# Fitting a nanobody to an anticodon-binding domain

How can a binder cover exposed aromatic rings while accommodating the charged, flexible arginines around them? This site poses that problem across a stretch of helices and loops. The target is an aminoacyl-tRNA synthetase class I anticodon-binding domain-containing protein from a Candidatus Bathyarchaeota archaeon, and the binder is a nanobody. No binder here has been made or tested: structures and binding effects alike are computed.

Target sequence: MKAVTLTPQEAEAVKALMDALRAAEGEDEFQSAVFDVARAAGMRPGKLFRVLYQILLGRPQGPRFGPYVVAMGKESVIRELEKTVSGR

Starting nanobody: QVQLQESGGGLVQAGGSLRLSCAASGSISSIKEMDWDRQAPGKQRELVATIISDDWIIYADSVKGRFTISRDNAKNTVYLQMNSLKPEDTAVYYCNAFISARGRAPKSYWGQGTQVTVSS

Predicted structure:
Amino acid sequence: MKAVTLTPQEAEAVKALMDALRAAEGEDEFQSAVFDVARAAGMRPGKLFRVLYQILLGRPQGPRFGPYVVAMGKESVIRELEKTVSGR
Amino acid sequence: QVQLQESGGGLVQAGGSLRLSCAASGSISSIKEMDWDRQAPGKQRELVATIISDDWIIYADSVKGRFTISRDNAKNTVYLQMNSLKPEDTAVYYCNAFISARGRAPKSYWGQGTQVTVSS
């Protein structure tokens, strides 16, 4: 998909999410990580979900995030997120 | 222990309206997200509308402007007002919620689904 340009706040949140995903196991923990990261960053959870779907799917919405990470594999998702963060 | 119960489905003519309800009950500490999905015969389940705990709302493009998601926090209930219904809206509509039960990590819960049939 096309590269996504992130604001500094969004980039920091995505970086924190990559760390949270590394520590998480299973779809519910992957889902919870988005809410936890958004809270810590002072960001609306919905905004963080939209950023993630833009990066991963090229659109502002998609399937539930937790199951998506399970289906694609967490290392694959983290790698894709890292590309976007480093290319900003 | 959390349960989701859907209601409001049925048969309606094109151009008509329906209002779906999904009530969450049980030992609920917080509701992080409530969603409506739908699945037509032979198709994959798709997200229709989402309401996040901070009232951020997302709609599928196919329903934007016609459907409205809302909730009543006092009743732990989410609604889907479906206006200007089209035959292509025919599907089983599922309620899904990401809920933290008392003292426990959040997990996903699903309703059984309610049939919506839109005739021409």

Residues are numbered sequentially along each chain, without an antibody numbering scheme. Every mutation is in the binder, and each candidate is built from and compared with the baseline, the best design so far.

## F98→N

Does F98→N impair predicted binding? Yes, it does. In CDR3, the phenylalanine lies against target D28, Q31, S32 and F35. With asparagine, no reliable binding pose emerges, probably because a small polar amide cannot replace the ring's broad surface.

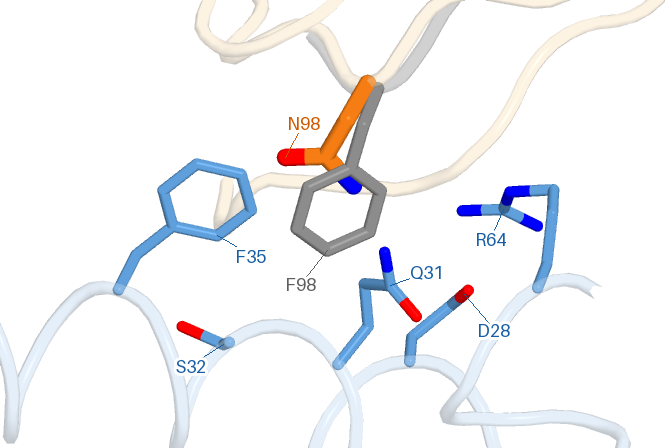
F98→N overlaid on the earlier pose near target D28, Q31, S32 and F35, with the old side chain gray, the new one orange and target residues blue. The close-ups each come from a single predicted structure, whose polar contacts are dashed; the description keeps to bonds found in a majority of the models.

## K32→F

What consequence does K32→F have? Predicted binding becomes weaker. This CDR1 lysine rests on target F35, close to the like charge of target R39. Phenylalanine removes that potential repulsion, yet the binder's placement becomes uncertain. A rigid ring may fit less well than a flexible chain.

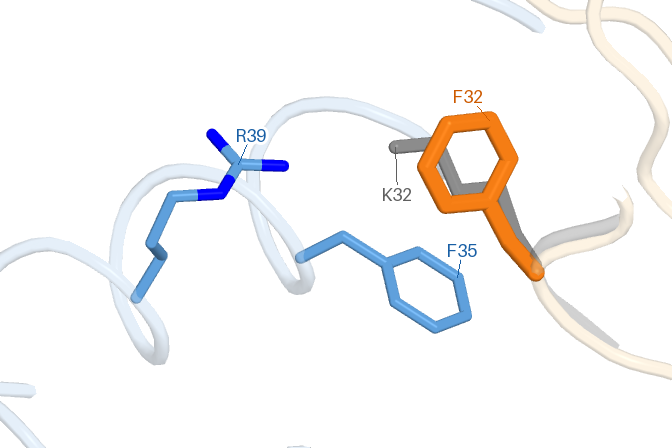
K32→F overlaid on the earlier pose beside target F35 and R39.

## P106→A

Is P106→A likely to improve, impair or maintain binding? It likely impairs it, by prediction. The proline only grazes target D28 and S32, but the alanine variant has no dependable pose. Such light contact explains little; proline may instead help shape CDR3.

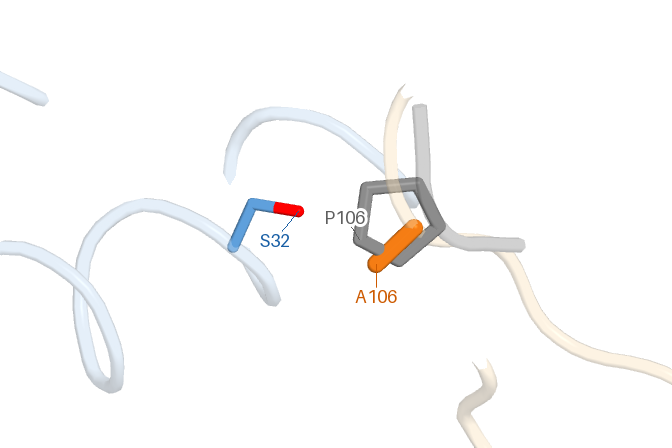
P106→A beside target S32.

## W56→Y

How does predicted affinity change with W56→Y? It falls. The CDR2 tryptophan lies across target G46 and R50, and tyrosine yields no convincing pose. Glycine leaves backbone exposed and arginine offers a long flank, surfaces that the larger indole plausibly covers better.

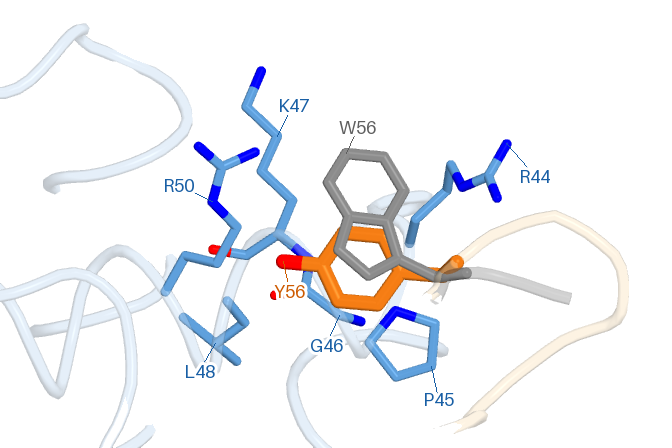
W56→Y overlaid on the earlier pose near target P45, G46 and R50.

## I58→Q

Does I58→Q impair binding? No, it greatly improves predicted binding. Isoleucine at this CDR2 position touches target Q61. Glutamine keeps that contact and adds a hydrogen bond to the backbone of target G62, which a hydrocarbon side chain cannot make.

Elsewhere, binder D61 gains a salt bridge with target R59, and binder K32 no longer sits close to target R39. The benefit may therefore reflect better seating of the whole interface. Q58 is carried forward.

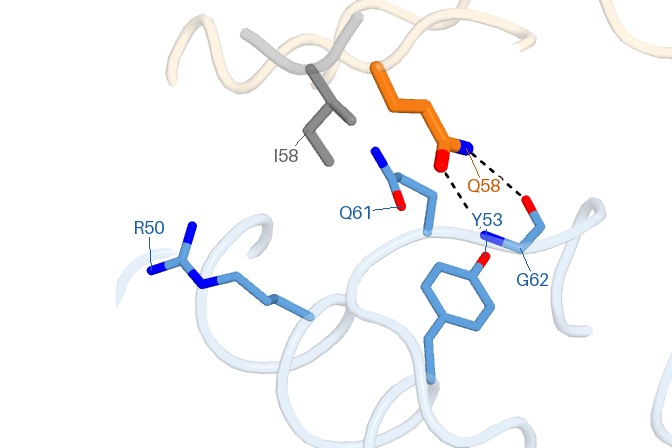
I58→Q with target R50, Y53, Q61 and G62.

## E33→Q and A105→P

What follows from combining E33→Q and A105→P? Predicted binding becomes much stronger. In CDR1, glutamine retains the glutamate's hydrogen bond to target Q31 while dropping its charge. Neither residue at CDR3 position 105 contacts the target steadily.

The contacts do not explain the gain. A neutral amide may be easier to bury, or proline may stiffen the loop, but neither mutation can be credited separately. Both enter the baseline.

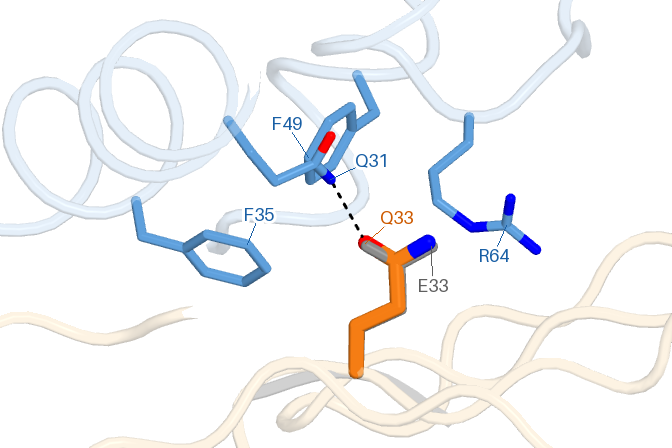
E33→Q with target Q31, F35, F49 and R64.

## S29→L and P106→N

Would S29→L with P106→N improve, impair or maintain binding? The pair likely maintains it, as modelled. CDR1 position 29 has no lasting target contact before or after. N106 forms a hydrogen bond to target S32, while binder K107 loses contact with target D28. These changes may offset each other, and the baseline stands.

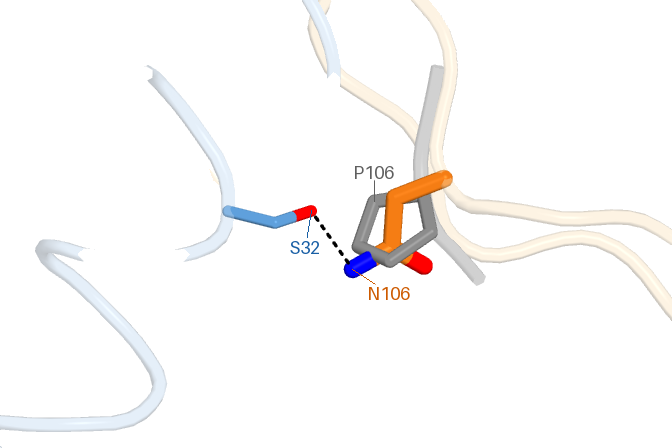
P106→N beside target S32.

## F98→V

What does F98→V do to predicted affinity? It lowers it. The binder adopts a different pose, with valine against target L57 instead of the patch around target F35. Nonpolar character alone seems insufficient without the ring's size and shape.

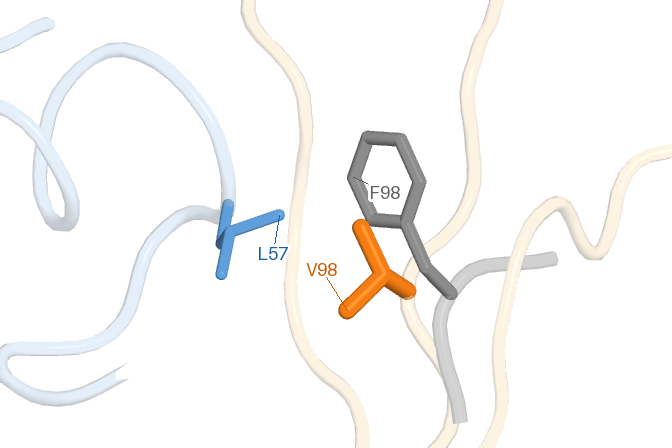
F98→V near target L57, with the old binder overlaid on the new pose.

## N96→H and P106→V

Do N96→H and P106→V together impair predicted binding? Yes, severely. In the baseline, N96 of CDR3 touches and hydrogen-bonds to target R64; histidine only brushes that arginine and target D28. V106 meets target S32, F35 and D36, making backbone hydrogen bonds to the serine and aspartate.

The pose shifts. Binder Q33 and S108 gain contacts, but packing is lost between binder D35 and target R64, binder L47 and target P63, and binder D54 and target P45. The new contacts apparently fail to compensate, though neither mutation is isolated as the cause.

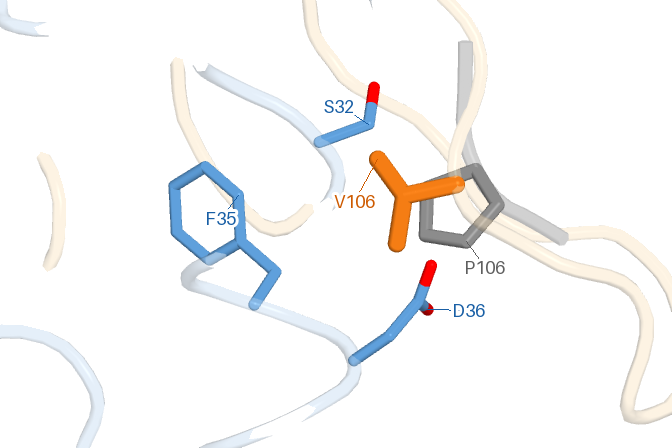
P106→V near target S32, F35 and D36, with the old binder overlaid on the new pose.

## D35→L

What consequence does D35→L have for binding? It becomes much weaker in the prediction. This CDR1 aspartate sits against target R64 and forms a salt bridge with it. With leucine, the complex has no well-defined pose, consistent with the arginine losing a charge partner.

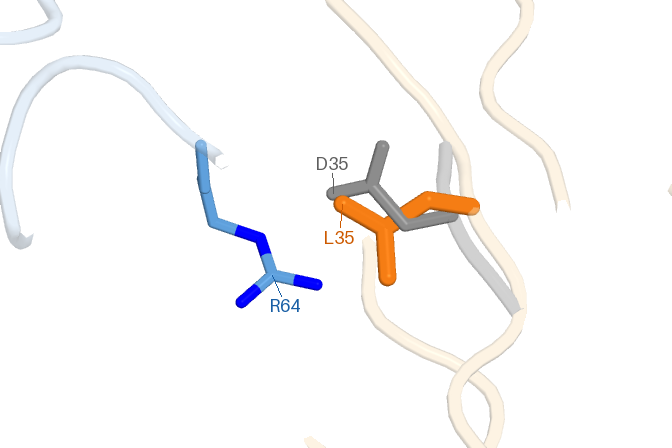
D35→L overlaid on the earlier pose beside target R64.

## K32→L

Should K32→L improve, impair or maintain binding? It is predicted to impair it greatly. Leucine rests on target F35 just as lysine does, so the contacts offer no explanation. Since phenylalanine also fares worse here, lysine's flexibility or charged tip may matter.

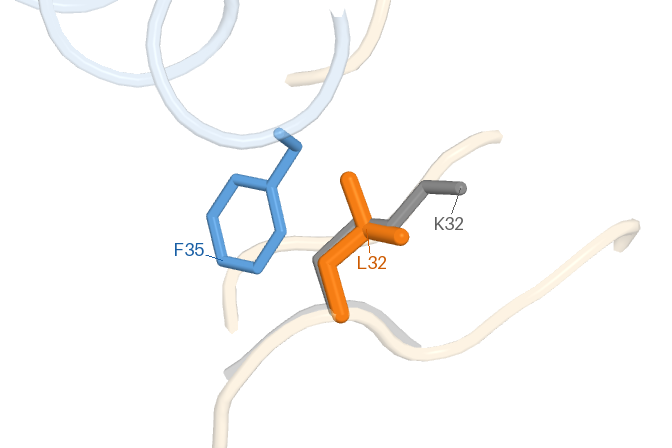
K32→L beside target F35.

## K32→L and I52→V

How does predicted affinity respond to K32→L with I52→V? It falls steeply. In the baseline, binder K32 touches target F35, and I52 in CDR2 nestles against target F35, P45 and F49. The double mutant cannot be placed reliably. K32→L alone already causes a large predicted loss, so this candidate says little about valine.

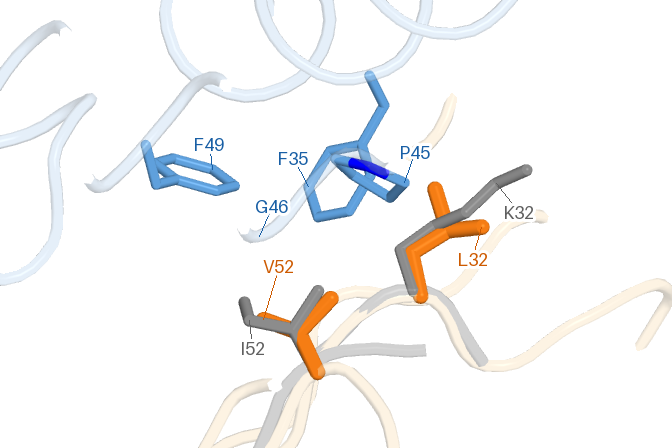
K32→L and I52→V overlaid on the earlier pose near target F35, P45, G46 and F49.

## D54→N

Does D54→N impair binding? Yes, predicted binding is impaired. The CDR2 aspartate makes a salt bridge and a backbone hydrogen bond with target R44, touches target P45, and hydrogen-bonds to the backbone of target G46. Asparagine sustains none of these contacts. Because the shapes are so similar, the carboxylate is probably what holds this loop against the target.

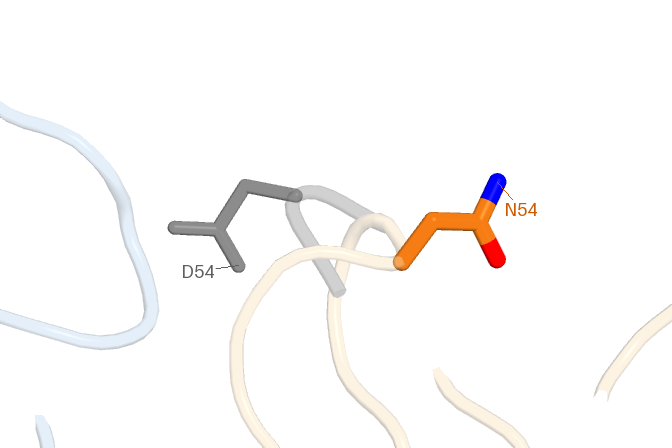
D54→N, with the old binder overlaid on the new pose and no target residue near enough to draw.

## S53→M and P106→N

What consequence do S53→M and P106→N have together? Predicted binding becomes far weaker. The CDR2 serine skims target F35 and P45, whereas methionine presses against F35. N106 again hydrogen-bonds to target S32. Binder S108 gains a hydrogen bond to target D28 as binder K107 loses contact with it.

Binder D54 also loses its hold on target P45 and G46. Since P106→N is tolerated alongside S29→L, methionine crowding its neighbour is a plausible cause, though it is not tried alone.

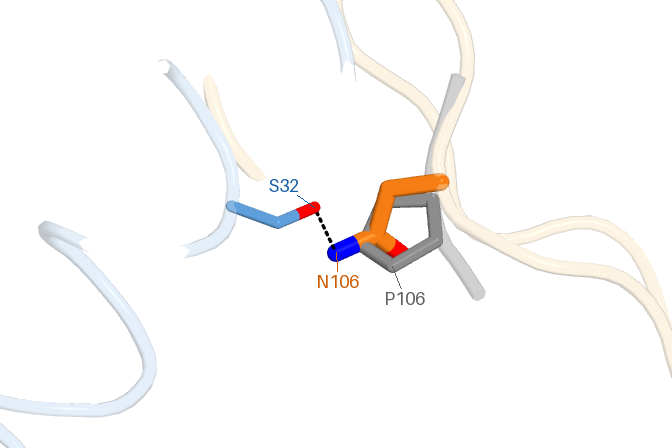
P106→N next to target S32.

## D35→E

Is D35→E likely to improve, impair or maintain binding? It likely impairs it, according to the prediction. Glutamate preserves the packing and salt bridge with target R64. However, binder N96 loses its hydrogen bond to that arginine, and binder L47 loses contact with target P63. Together with the leucine result, this suggests that both charge and length matter.

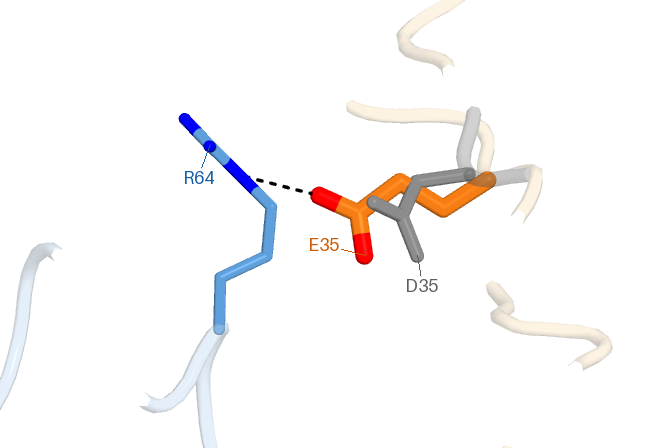
D35→E beside target R64.

## Q33→N

What change in predicted affinity results from Q33→N? It falls. The shorter amide keeps the hydrogen bond to target Q31 and even adds contact with target F35. The contacts do not account for the loss, although glutamine's reach may allow a more relaxed geometry.

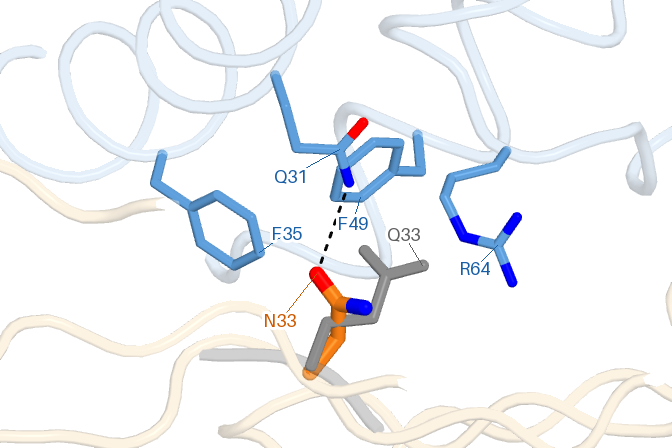
Q33→N with target Q31, F35, F49 and R64.

## F98→P

Does F98→P impair predicted binding? Yes, by a wide margin. As with valine, the pose changes, and position 98 leaves the patch around target F35 for target L57. Proline also constrains the backbone, but the loss shared by every replacement here is the broad aromatic face.

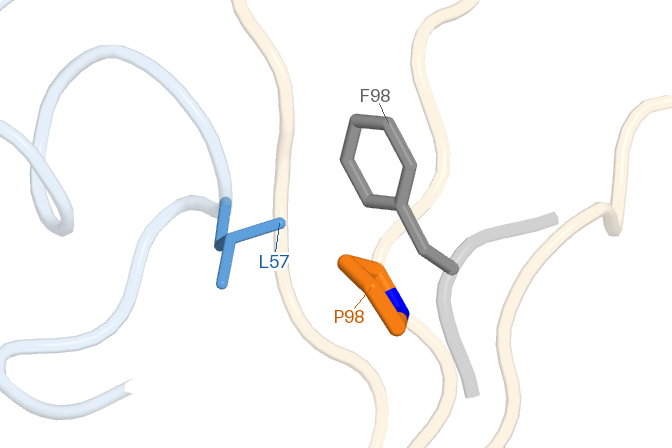
F98→P near target L57, with the old binder overlaid on the new pose.

## W56→S

What does W56→S mean for binding? It is predicted to become much weaker. In this baseline, tryptophan spans target G46, R50 and Y53, and serine leaves the pose unresolved. The setback is larger than tyrosine's on the earlier baseline, fitting the idea that this patch needs extensive cover.

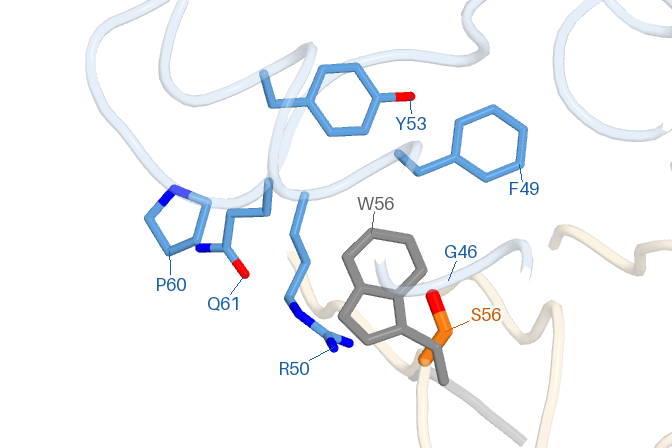
W56→S overlaid on the earlier pose near target G46, F49, R50 and Y53.

## I52→V

Would I52→V alone improve, impair or maintain binding? It likely improves it, as computed. Valine keeps the contacts with target F35 and F49 and gives up the one with target P45. Removing one carbon may let CDR2 settle more comfortably, though the contacts do not establish this. The earlier double mutant's loss thus points to K32→L, and V52 is kept.

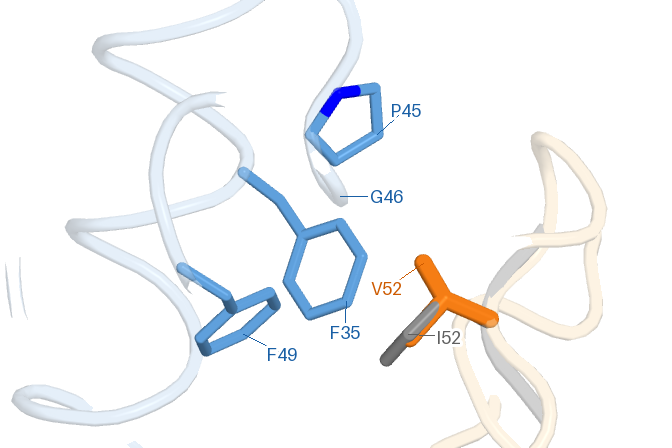
I52→V with target F35, P45, G46 and F49.

## What this target wants from a binder

The best design overall carries E33→Q, I52→V, I58→Q and A105→P. Its predicted binding is far better than that of the starting nanobody, and its interface is modelled with confidence.

Final nanobody: QVQLQESGGGLVQAGGSLRLSCAASGSISSIKQMDWDRQAPGKQRELVATIVSDDWIQYADSVKGRFTISRDNAKNTVYLQMNSLKPEDTAVYYCNAFISARGRPPKSYWGQGTQVTVSS

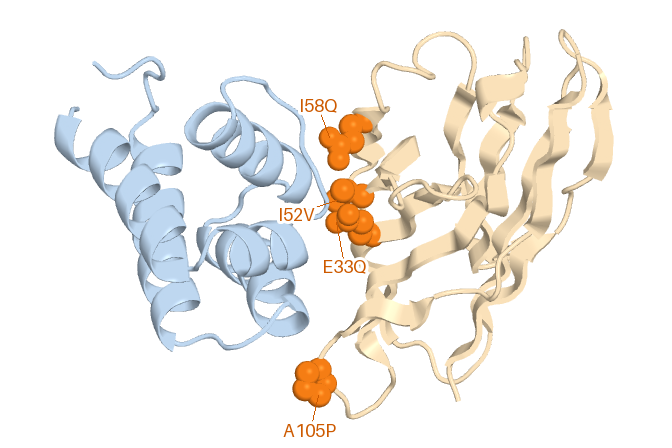
The whole final complex, with the target pale blue, the binder pale orange and side chains that differ from the start as orange spheres.

The predictions favor large aromatics at two binder positions: F98 over the helix bearing target F35, and W56 across target G46, F49, R50 and Y53. Compact, nonpolar V52 suits target F35 and F49, and binder K32 outperforms both hydrophobic replacements beside F35.

They also favor precisely placed polar groups. Target R64 pairs with binder D35 and framework D37, with binder N96 and W110 alongside. Binder D54 meets the target's R44–G46 stretch, although its salt bridge is absent from the final model. Binder Q58 reaches the backbone of target G62, and binder D61 pairs with target R59. Binder Q33, which bonds to target Q31, is favored together with P105.

The predictions argue against shrinking either aromatic, neutralizing binder D35 or D54, lengthening D35, shortening Q33, or putting alanine at binder position 106. Added contacts deserve caution when they come at the expense of those around target R64 and P45.